# Designing a minibinder against a DUF3572 protein

Our target is a DUF3572 family protein from Alphaproteobacteria.

Target sequence: MPLRSKPDSPNPQVLALAALGWVLESQDRADRYLELTGMDPDTLRAGLGDPAVLVSAIEFLTNHEPDLIRAAEALAVTPEELVAAKDALTP

Starting minibinder: EEEEELEEFLEEAKEALEREEEEVEEEYDVSEEQREAIEEIEEEQLEVVGYFHRLLRRSRRSRRDRRFIRNVIKAIAGMFLFFLLAVIAASR

The two are predicted to dock like this:
């Protein structure tokens, strides 16, 4: 185990926000995401610095495994890295 | 040279945001009220870009991080487009 880890995994907040961007890129995904979370676009925009909002984007992906895989590929990370970012941002 | 990297990141992100704004204005009849809202959202998104740069400082040393940074800029631009389209839809 590398004790002096070079962060192979991106910053959790940055990764989560990138995942949110991927979710919003498709109108179908964006509509389902907003319905599931109960947010409107203004609330989402105001909450981009809120870890709870960022976690909700990754939770959306973990509940839809094909989307989780596609998002990880698009972001050049692994699905495990996305799950780790969610865990890091969850109290 | 963190200032140079920040300036390059901000410039690339600003160009991406400007392209999305131009696309929306070309496709839709944007009222003065909508344009003011769009400008305010653009300013907020540029603040998000600055926030991202501070968070990415530790990642700048990896080749994987360069690819990731480009994807982050695309994500910011895509979110900006989404918010702009929401402004257009809210006027209906």
């Amino acid at each position: 185990m590398p004790l002096r880890s070079k962060p192979d995994s991106p910053n959790p907040q940055v990764l989560a926000l990138a995942a949110l961007g991927w979710v919003l890129e498709s109108q179908d995904r964006a509509d389902r995401y907003l319905e599931l979370t109960g947010m409107d676009p203004d609330t989402l925009r105001a909450g981009l610095g809120d870890p709870a909002v960022l976690v909700s984007a990754i939770e959306f992906l973990t509940n839809h495994e094909p989307d989780l895989i596609r998002a990880a590929e698009a972001l050049a990370v692994t699905p495990e890295e996305l799950v780790a970012a969610k865990d890091a941002l969850t109290p | 040279e963190e200032e140079e990297e920040l300036e390059e990141f901000l410039e690339e992100a600003k160009e991406a945001l400007e392209r999305e704004e131009e696309e929306v204005e070309e496709e839709y009849d944007v009222s003065e009220e909508q344009r003011e809202a769009i400008e305010e959202i653009e300013e907020e998104q540029l603040e998000v870009v600055g926030y991202f740069h501070r968070l990415l400082r530790r990642s700048r040393r990896s080749r994987r991080d360069r690819r990731f940074i480009r994807n982050v800029i695309k994500a910011i631009a895509g979110m900006f487009l989404f918010f702009l389209l929401a402004v257009i839809a809210a006027s209906r």

Every structure and outcome we discuss is predicted, and none is measured.

## 1. F68Y+G78A+M79I

Let's begin in the binder's third helix. F68 touches target P10, V14 and L15, G78 has no steady partner, and M79 lies against target L17, L20, G21 and L24.

The candidate is predicted to be beneficial and becomes our working design. Y68 keeps only V14, A78 reaches target E25, and I79 retains methionine's partners. Alanine may steady the helix, and isoleucine may fill the patch with less flexibility, but we can't separate their effects.

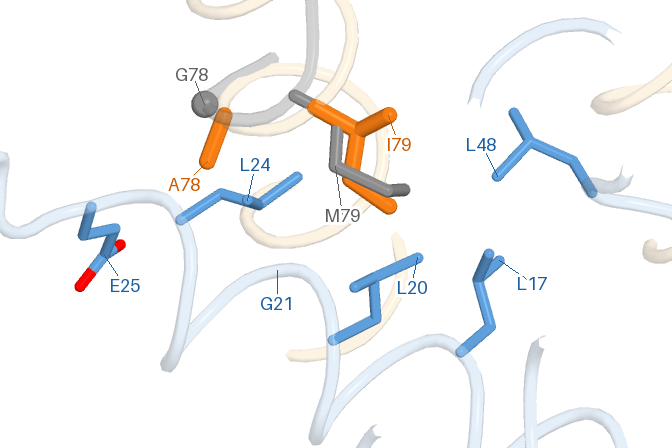
M79I and G78A near target L17, L20, G21, L24 and E25, with old side chains gray, new ones orange and target residues blue. Here and below, any dashes link polar atoms that lie close in one sampled model; the description keeps to bonds found in a majority of the models.

## 2. R61E+A75L+I79F

Binder R61 forms a salt bridge with target E81, A75 rests on target A18, and I79 covers the patch around target G21.

Predicted affinity falls sharply, and we keep the working design. No reliable pose emerges. The larger side chains may crowd a close fit, and glutamate could repel E81.

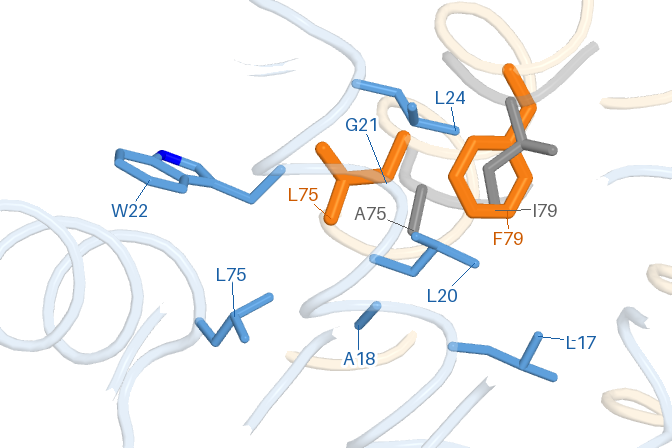
I79F and A75L beside target L17, A18, G21 and L24.

## 3. I41A+R60K+V72I

I41, in the binder's second helix, touches target R45. Loop residue R60 grazes target P7 and D8, while V72 meets target V14.

This candidate is computed to be unfavorable, so we drop it. A41 and I72 keep the same partners, and K60 has no steady contact. The contacts don't explain the loss.

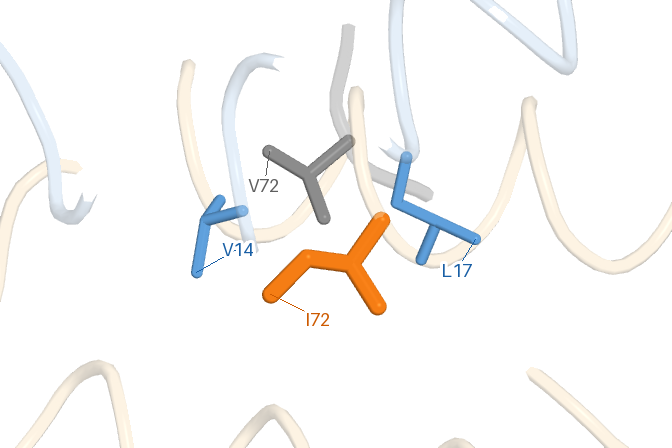
V72I beside target V14 and L17.

## 4. S59L+I79E+F82I

Binder S59 brushes target S9 and N11. I79 sits among target leucines, and F82 spans target L24, A30, L34 and P41.

We expect a much weaker binder and discard it. The pose is too uncertain to read, but burying a charge among leucines is probably costly, as may be losing the broad ring at 82.

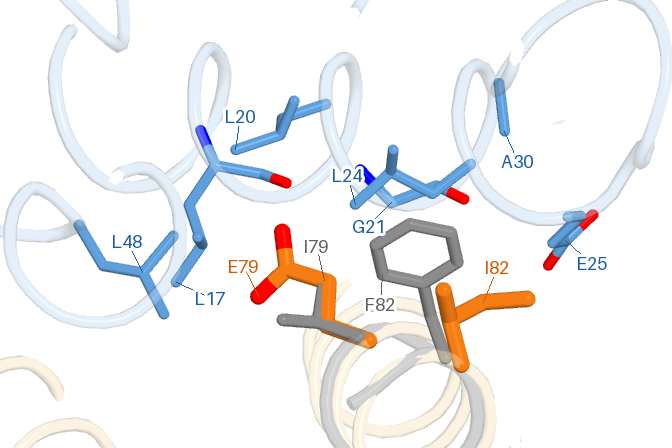
I79E and F82I near target L17, L20, L24 and A30.

## 5. L55F+R60L+F83W

Here L55 contacts target N11, Q13 and V14, R60 skims target P7 and D8, and F83 nestles against target L44, R45 and L48.

The changes are predicted to be strongly deleterious, and none is kept. F55 retains its partners and L60 has none. W83 meets target P41, D42 and R45, hydrogen-bonding to D42, while binder Y51, V72 and I79 lose contacts. Notice that a new hydrogen bond guarantees nothing: the bigger rings may disturb the surrounding fit.

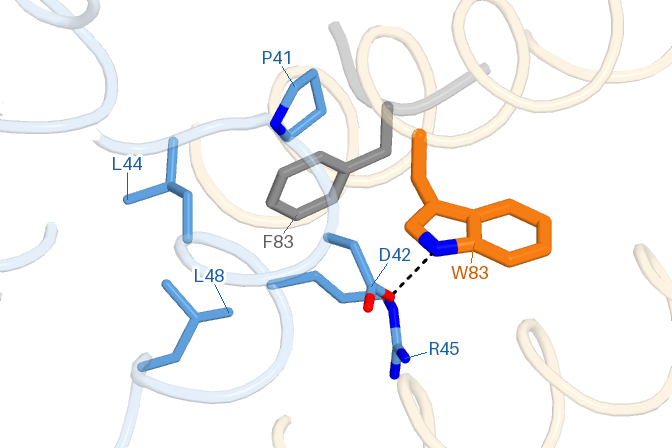
F83W among target P41, D42, L44, R45 and L48.

## 6. I41L+F83L

Both binder residues touch target R45, and F83 also reaches L44 and L48.

Predicted affinity drops steeply, so the working design stands. The binder shifts, with L41 still on R45 and L83 on target P41 and R45. Like tryptophan, leucine misses L44 and L48, suggesting that shape matters here as well as hydrophobicity.

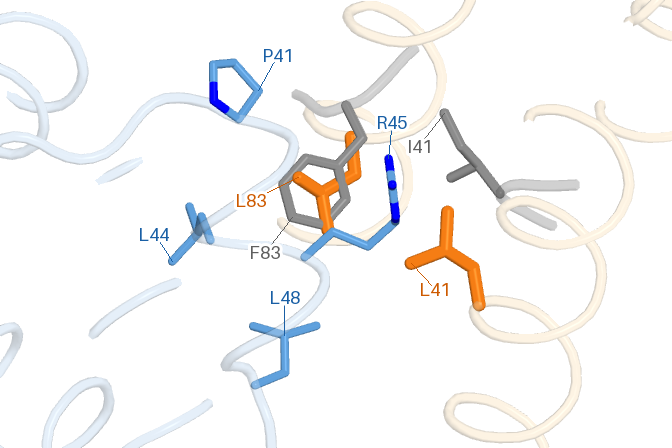
F83L and I41L near target P41, L44, R45 and L48.

## 7. F52H+L55Q+I79Y

Binder F52 covers target Q13, V14 and L17, L55 covers N11, Q13 and V14, and I79 faces the target's G21 patch.

The result is computed to be highly unfavorable, and we set it aside. We get no trustworthy pose. Each change brings a polar group to a largely nonpolar surface, where it may shed water without compensation.

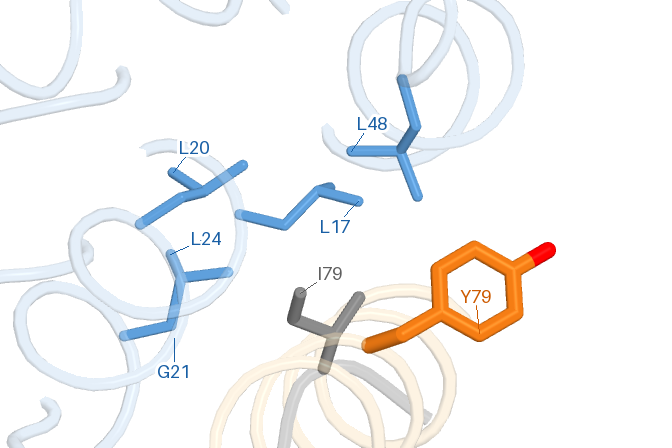
I79Y against target L17, L20, G21 and L24.

## 8. F52L+S59Y

Again F52 starts on target Q13, V14 and L17, while S59 just reaches target S9 and N11.

This is expected to be a weaker binder and isn't retained. L52 holds only V14, and Y59 finds target P10. Binder Y68 moves from target V14 to V77, and binder N71 loses its hydrogen bond to the backbone of target L75. Either change could be responsible.

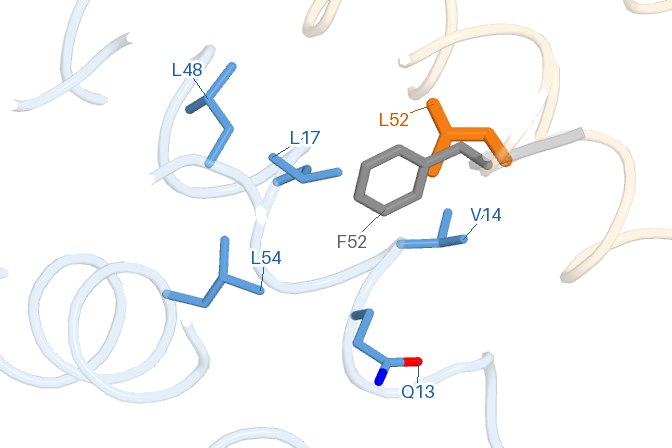
F52L beside target Q13, V14 and L17.

## 9. Q45H+R60Q+A78G

Binder Q45 lightly touches target L48, R60 grazes target P7 and D8, and A78 leans on target E25.

Predicted affinity falls, and we leave these changes behind. H45 stays marginal, Q60 and G78 lack steady partners, and binder F82 and F83 lose target L34 and L48, respectively. That fits a useful role for alanine at 78, without isolating it.

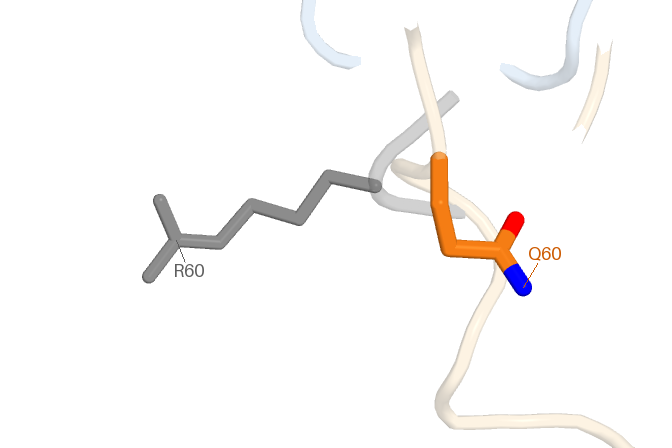
R60Q, with the old binder overlaid on the new pose and no target residue near enough to draw.

## 10. E44D+R60S

Now take E44, which forms a salt bridge with target R45, and R60, at the fringe of target P7 and D8.

The pair is predicted to be neutral, so the working design stays. D44 preserves the bridge and packs against R45, while S60 has no steady contact. Apparently a shorter acid suffices, and R60 contributes little.

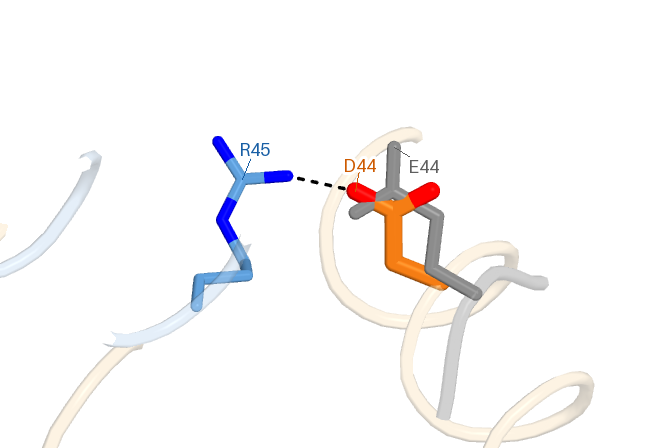
E44D beside target R45.

## 11. A78K+F82W+F83Y

Along the binder's third helix, A78 meets target E25, F82 meets L24, A30, L34 and P41, and F83 meets L44, R45 and L48.

This combination is predicted to be severely deleterious and is dropped. No dependable pose results. Lysine might pair with E25, but the enlarged rings may simply not fit.

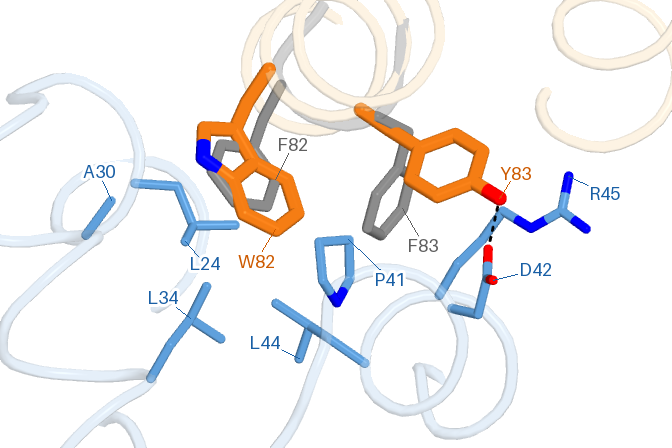
F82W and F83Y near target L24, L34, P41, L44 and R45.

## 12. I41A+Y68N+F82M

I41 rests on target R45, Y68 on target V14, and F82 on target L24, A30, L34 and P41.

We expect weaker binding and pass on this candidate. A41 and N68 keep their partners, but M82 misses A30, and contacts rearrange along the binder's third helix. Flexible methionine may fill this site less well than a ring.

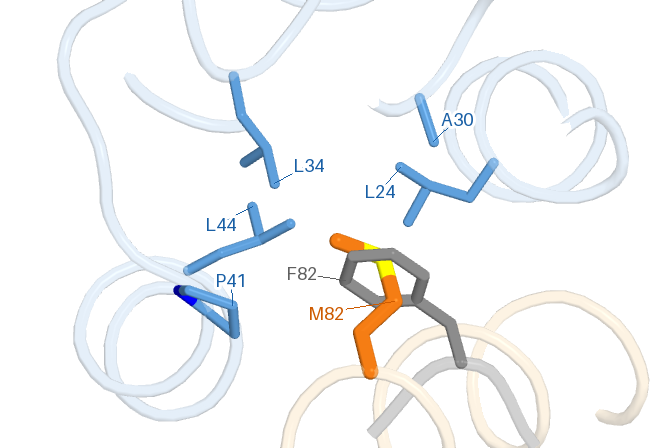
F82M among target L24, A30, L34 and P41.

## 13. R60A+N71V

R60 skims target P7 and D8. N71 touches target L75 and hydrogen-bonds to its backbone.

Predicted affinity rises, giving us a new working design. The pose shifts: V71 meets target V14, which binder L55 and Y68 release, and binder A75 gains target L17. A60 has no steady partner. Nonpolar packing may outweigh the lost hydrogen bond, though R60A could contribute.

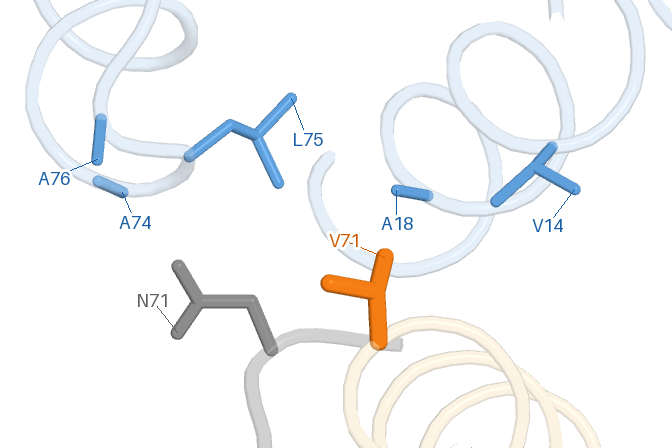
N71V near target V14, A18 and L75.

## 14. L46K+K74R

Neither binder L46 nor K74 has a steady contact with the target.

The candidate is computed to be very unfavorable, and we reject it. R74 forms a salt bridge with target E25, but the binder moves, separating its V48 from target L48, L55 from Q13, and V71 from V14. The bridge may not repay that lost packing.

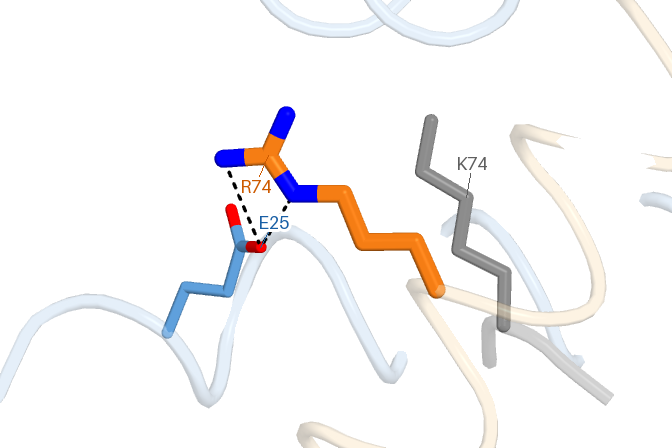
K74R beside target E25.

## 15. I41Y+Y51E+L55F

In the binder's second helix, I41 touches target R45, Y51 hydrogen-bonds to target Q13, and L55 lies against that same glutamine.

Predicted affinity plunges, leaving the working design in place. Without a credible pose, we can only suspect crowding by the new rings or a cost of replacing Y51 with an acid.

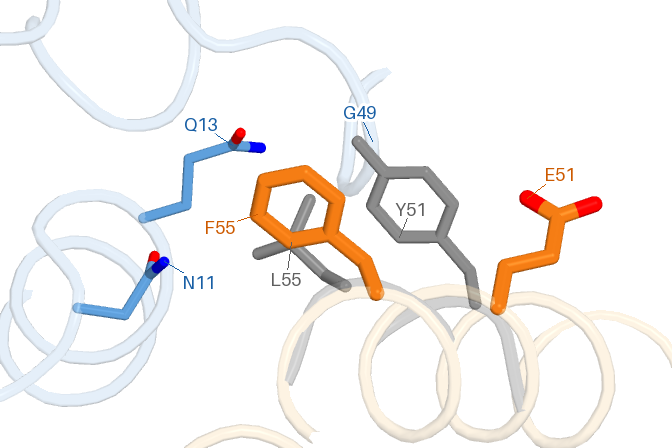
L55F and Y51E near target N11, Q13 and G49, with the candidate overlaid on the earlier design's pose.

## 16. L46K+Y51R

Binder L46 has no regular partner, while Y51 makes its hydrogen bond to target Q13.

We expect a far weaker binder and keep neither change. Neither new residue engages the target, the pose shifts, and binder F52 and L55 lose Q13. L46K also appears in candidate 14, so it may disturb the binder's own fold, but we never see it alone.

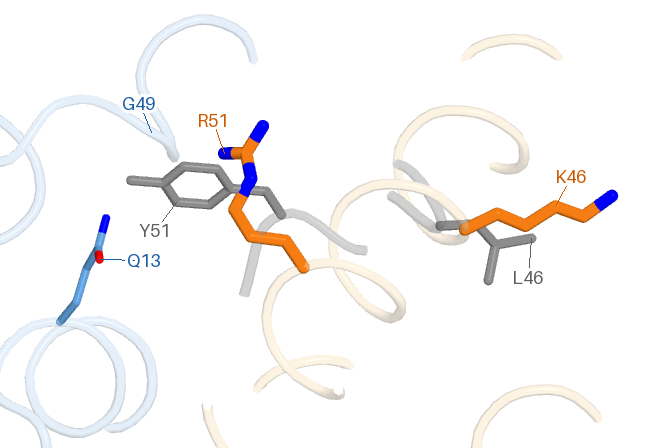
Y51R and L46K with target Q13 and G49.

## 17. F52L+V71A+L81R

F52 covers target Q13, V14 and L17, V71 touches target V14, and L81 has no steady target contact.

Together they are computed to be favorable, and this becomes the working design. In a shifted pose, L52 holds V14 and L17, A71 meets target L75, and R81 has no partner. Binder L55 regains target N11 and V14. Smaller side chains may let the helices settle differently. Remember that F52L accompanies a predicted loss in candidate 8, so the other changes seem to matter.

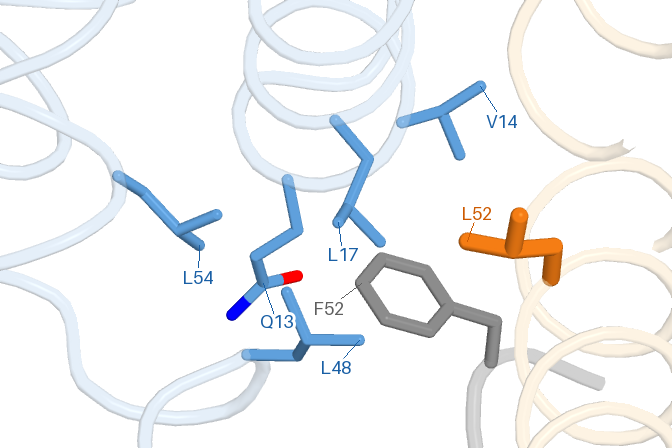
F52L near target Q13, V14, L17 and L48.

## 18. L56Y+A71V

Binder L56 rests against target V14, and A71 against target L75.

The pair is predicted to be strongly deleterious and isn't adopted. V71 keeps L75, but Y56 has no steady contact, binder L55 loses V14, and binder K74 loses a salt bridge to target E25. Since valine is tolerated in candidate 13, tyrosine is the likelier cause, although the surroundings now differ.

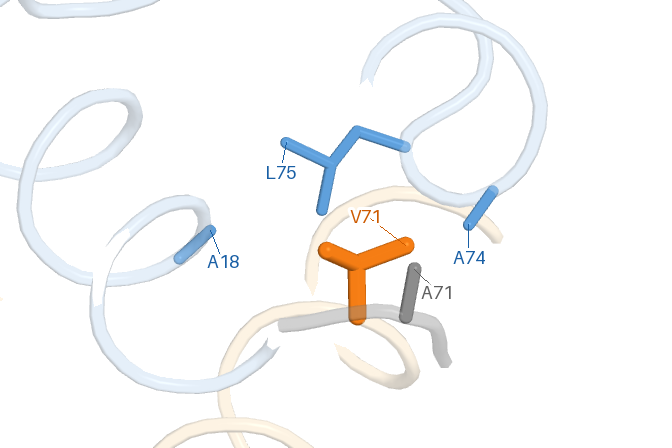
A71V beside target A18, A74 and L75.

## What this target wants

Our best design is candidate 17, expected to be a much stronger binder than the start, with a confidently modelled interface. It carries F52L+R60A+F68Y+N71A+G78A+M79I+L81R.

Final sequence: EEEEELEEFLEEAKEALEREEEEVEEEYDVSEEQREAIEEIEEEQLEVVGYLHRLLRRSARSRRDRRYIRAVIKAIAAIFRFFLLAVIAASR

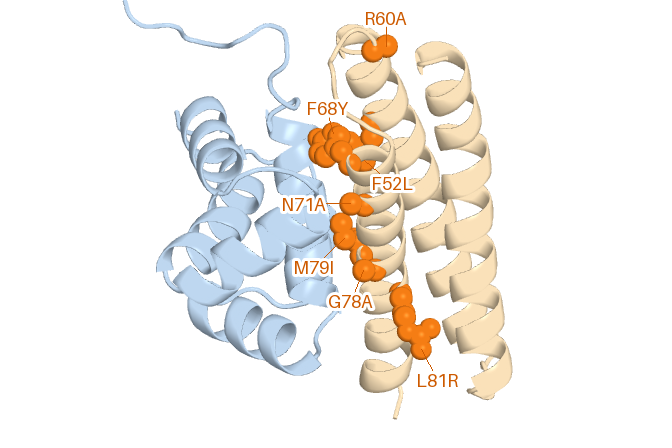
The final complex, with the target pale blue, the binder pale orange and side chains that differ from the start as orange spheres.

Because the changes come in groups, our lessons are inferences. The predictions favor a closely fitted, nonpolar third helix. They favor alanine at binder 75 and 78, facing target A18, G21 and E25, and isoleucine at 79 against target L17, L20 and G21. Phenylalanine suits both 82, by target L24 and L34, and 83, by target L44 and L48. A small nonpolar residue suits 71.

Around target V14, they favor aliphatic side chains: binder L52, L55, L56 and V72. At the edges, the model pairs binder E44, R63 and K74 with target R45, E81 and E25, respectively.

The predictions disfavor candidates with charge or aromatic bulk at binder 79, replacements for the phenylalanines at 82 and 83, rings at 55 or 56, or charges at 46 or 51. They also argue against gaining a hydrogen bond or salt bridge at the expense of the surrounding packing.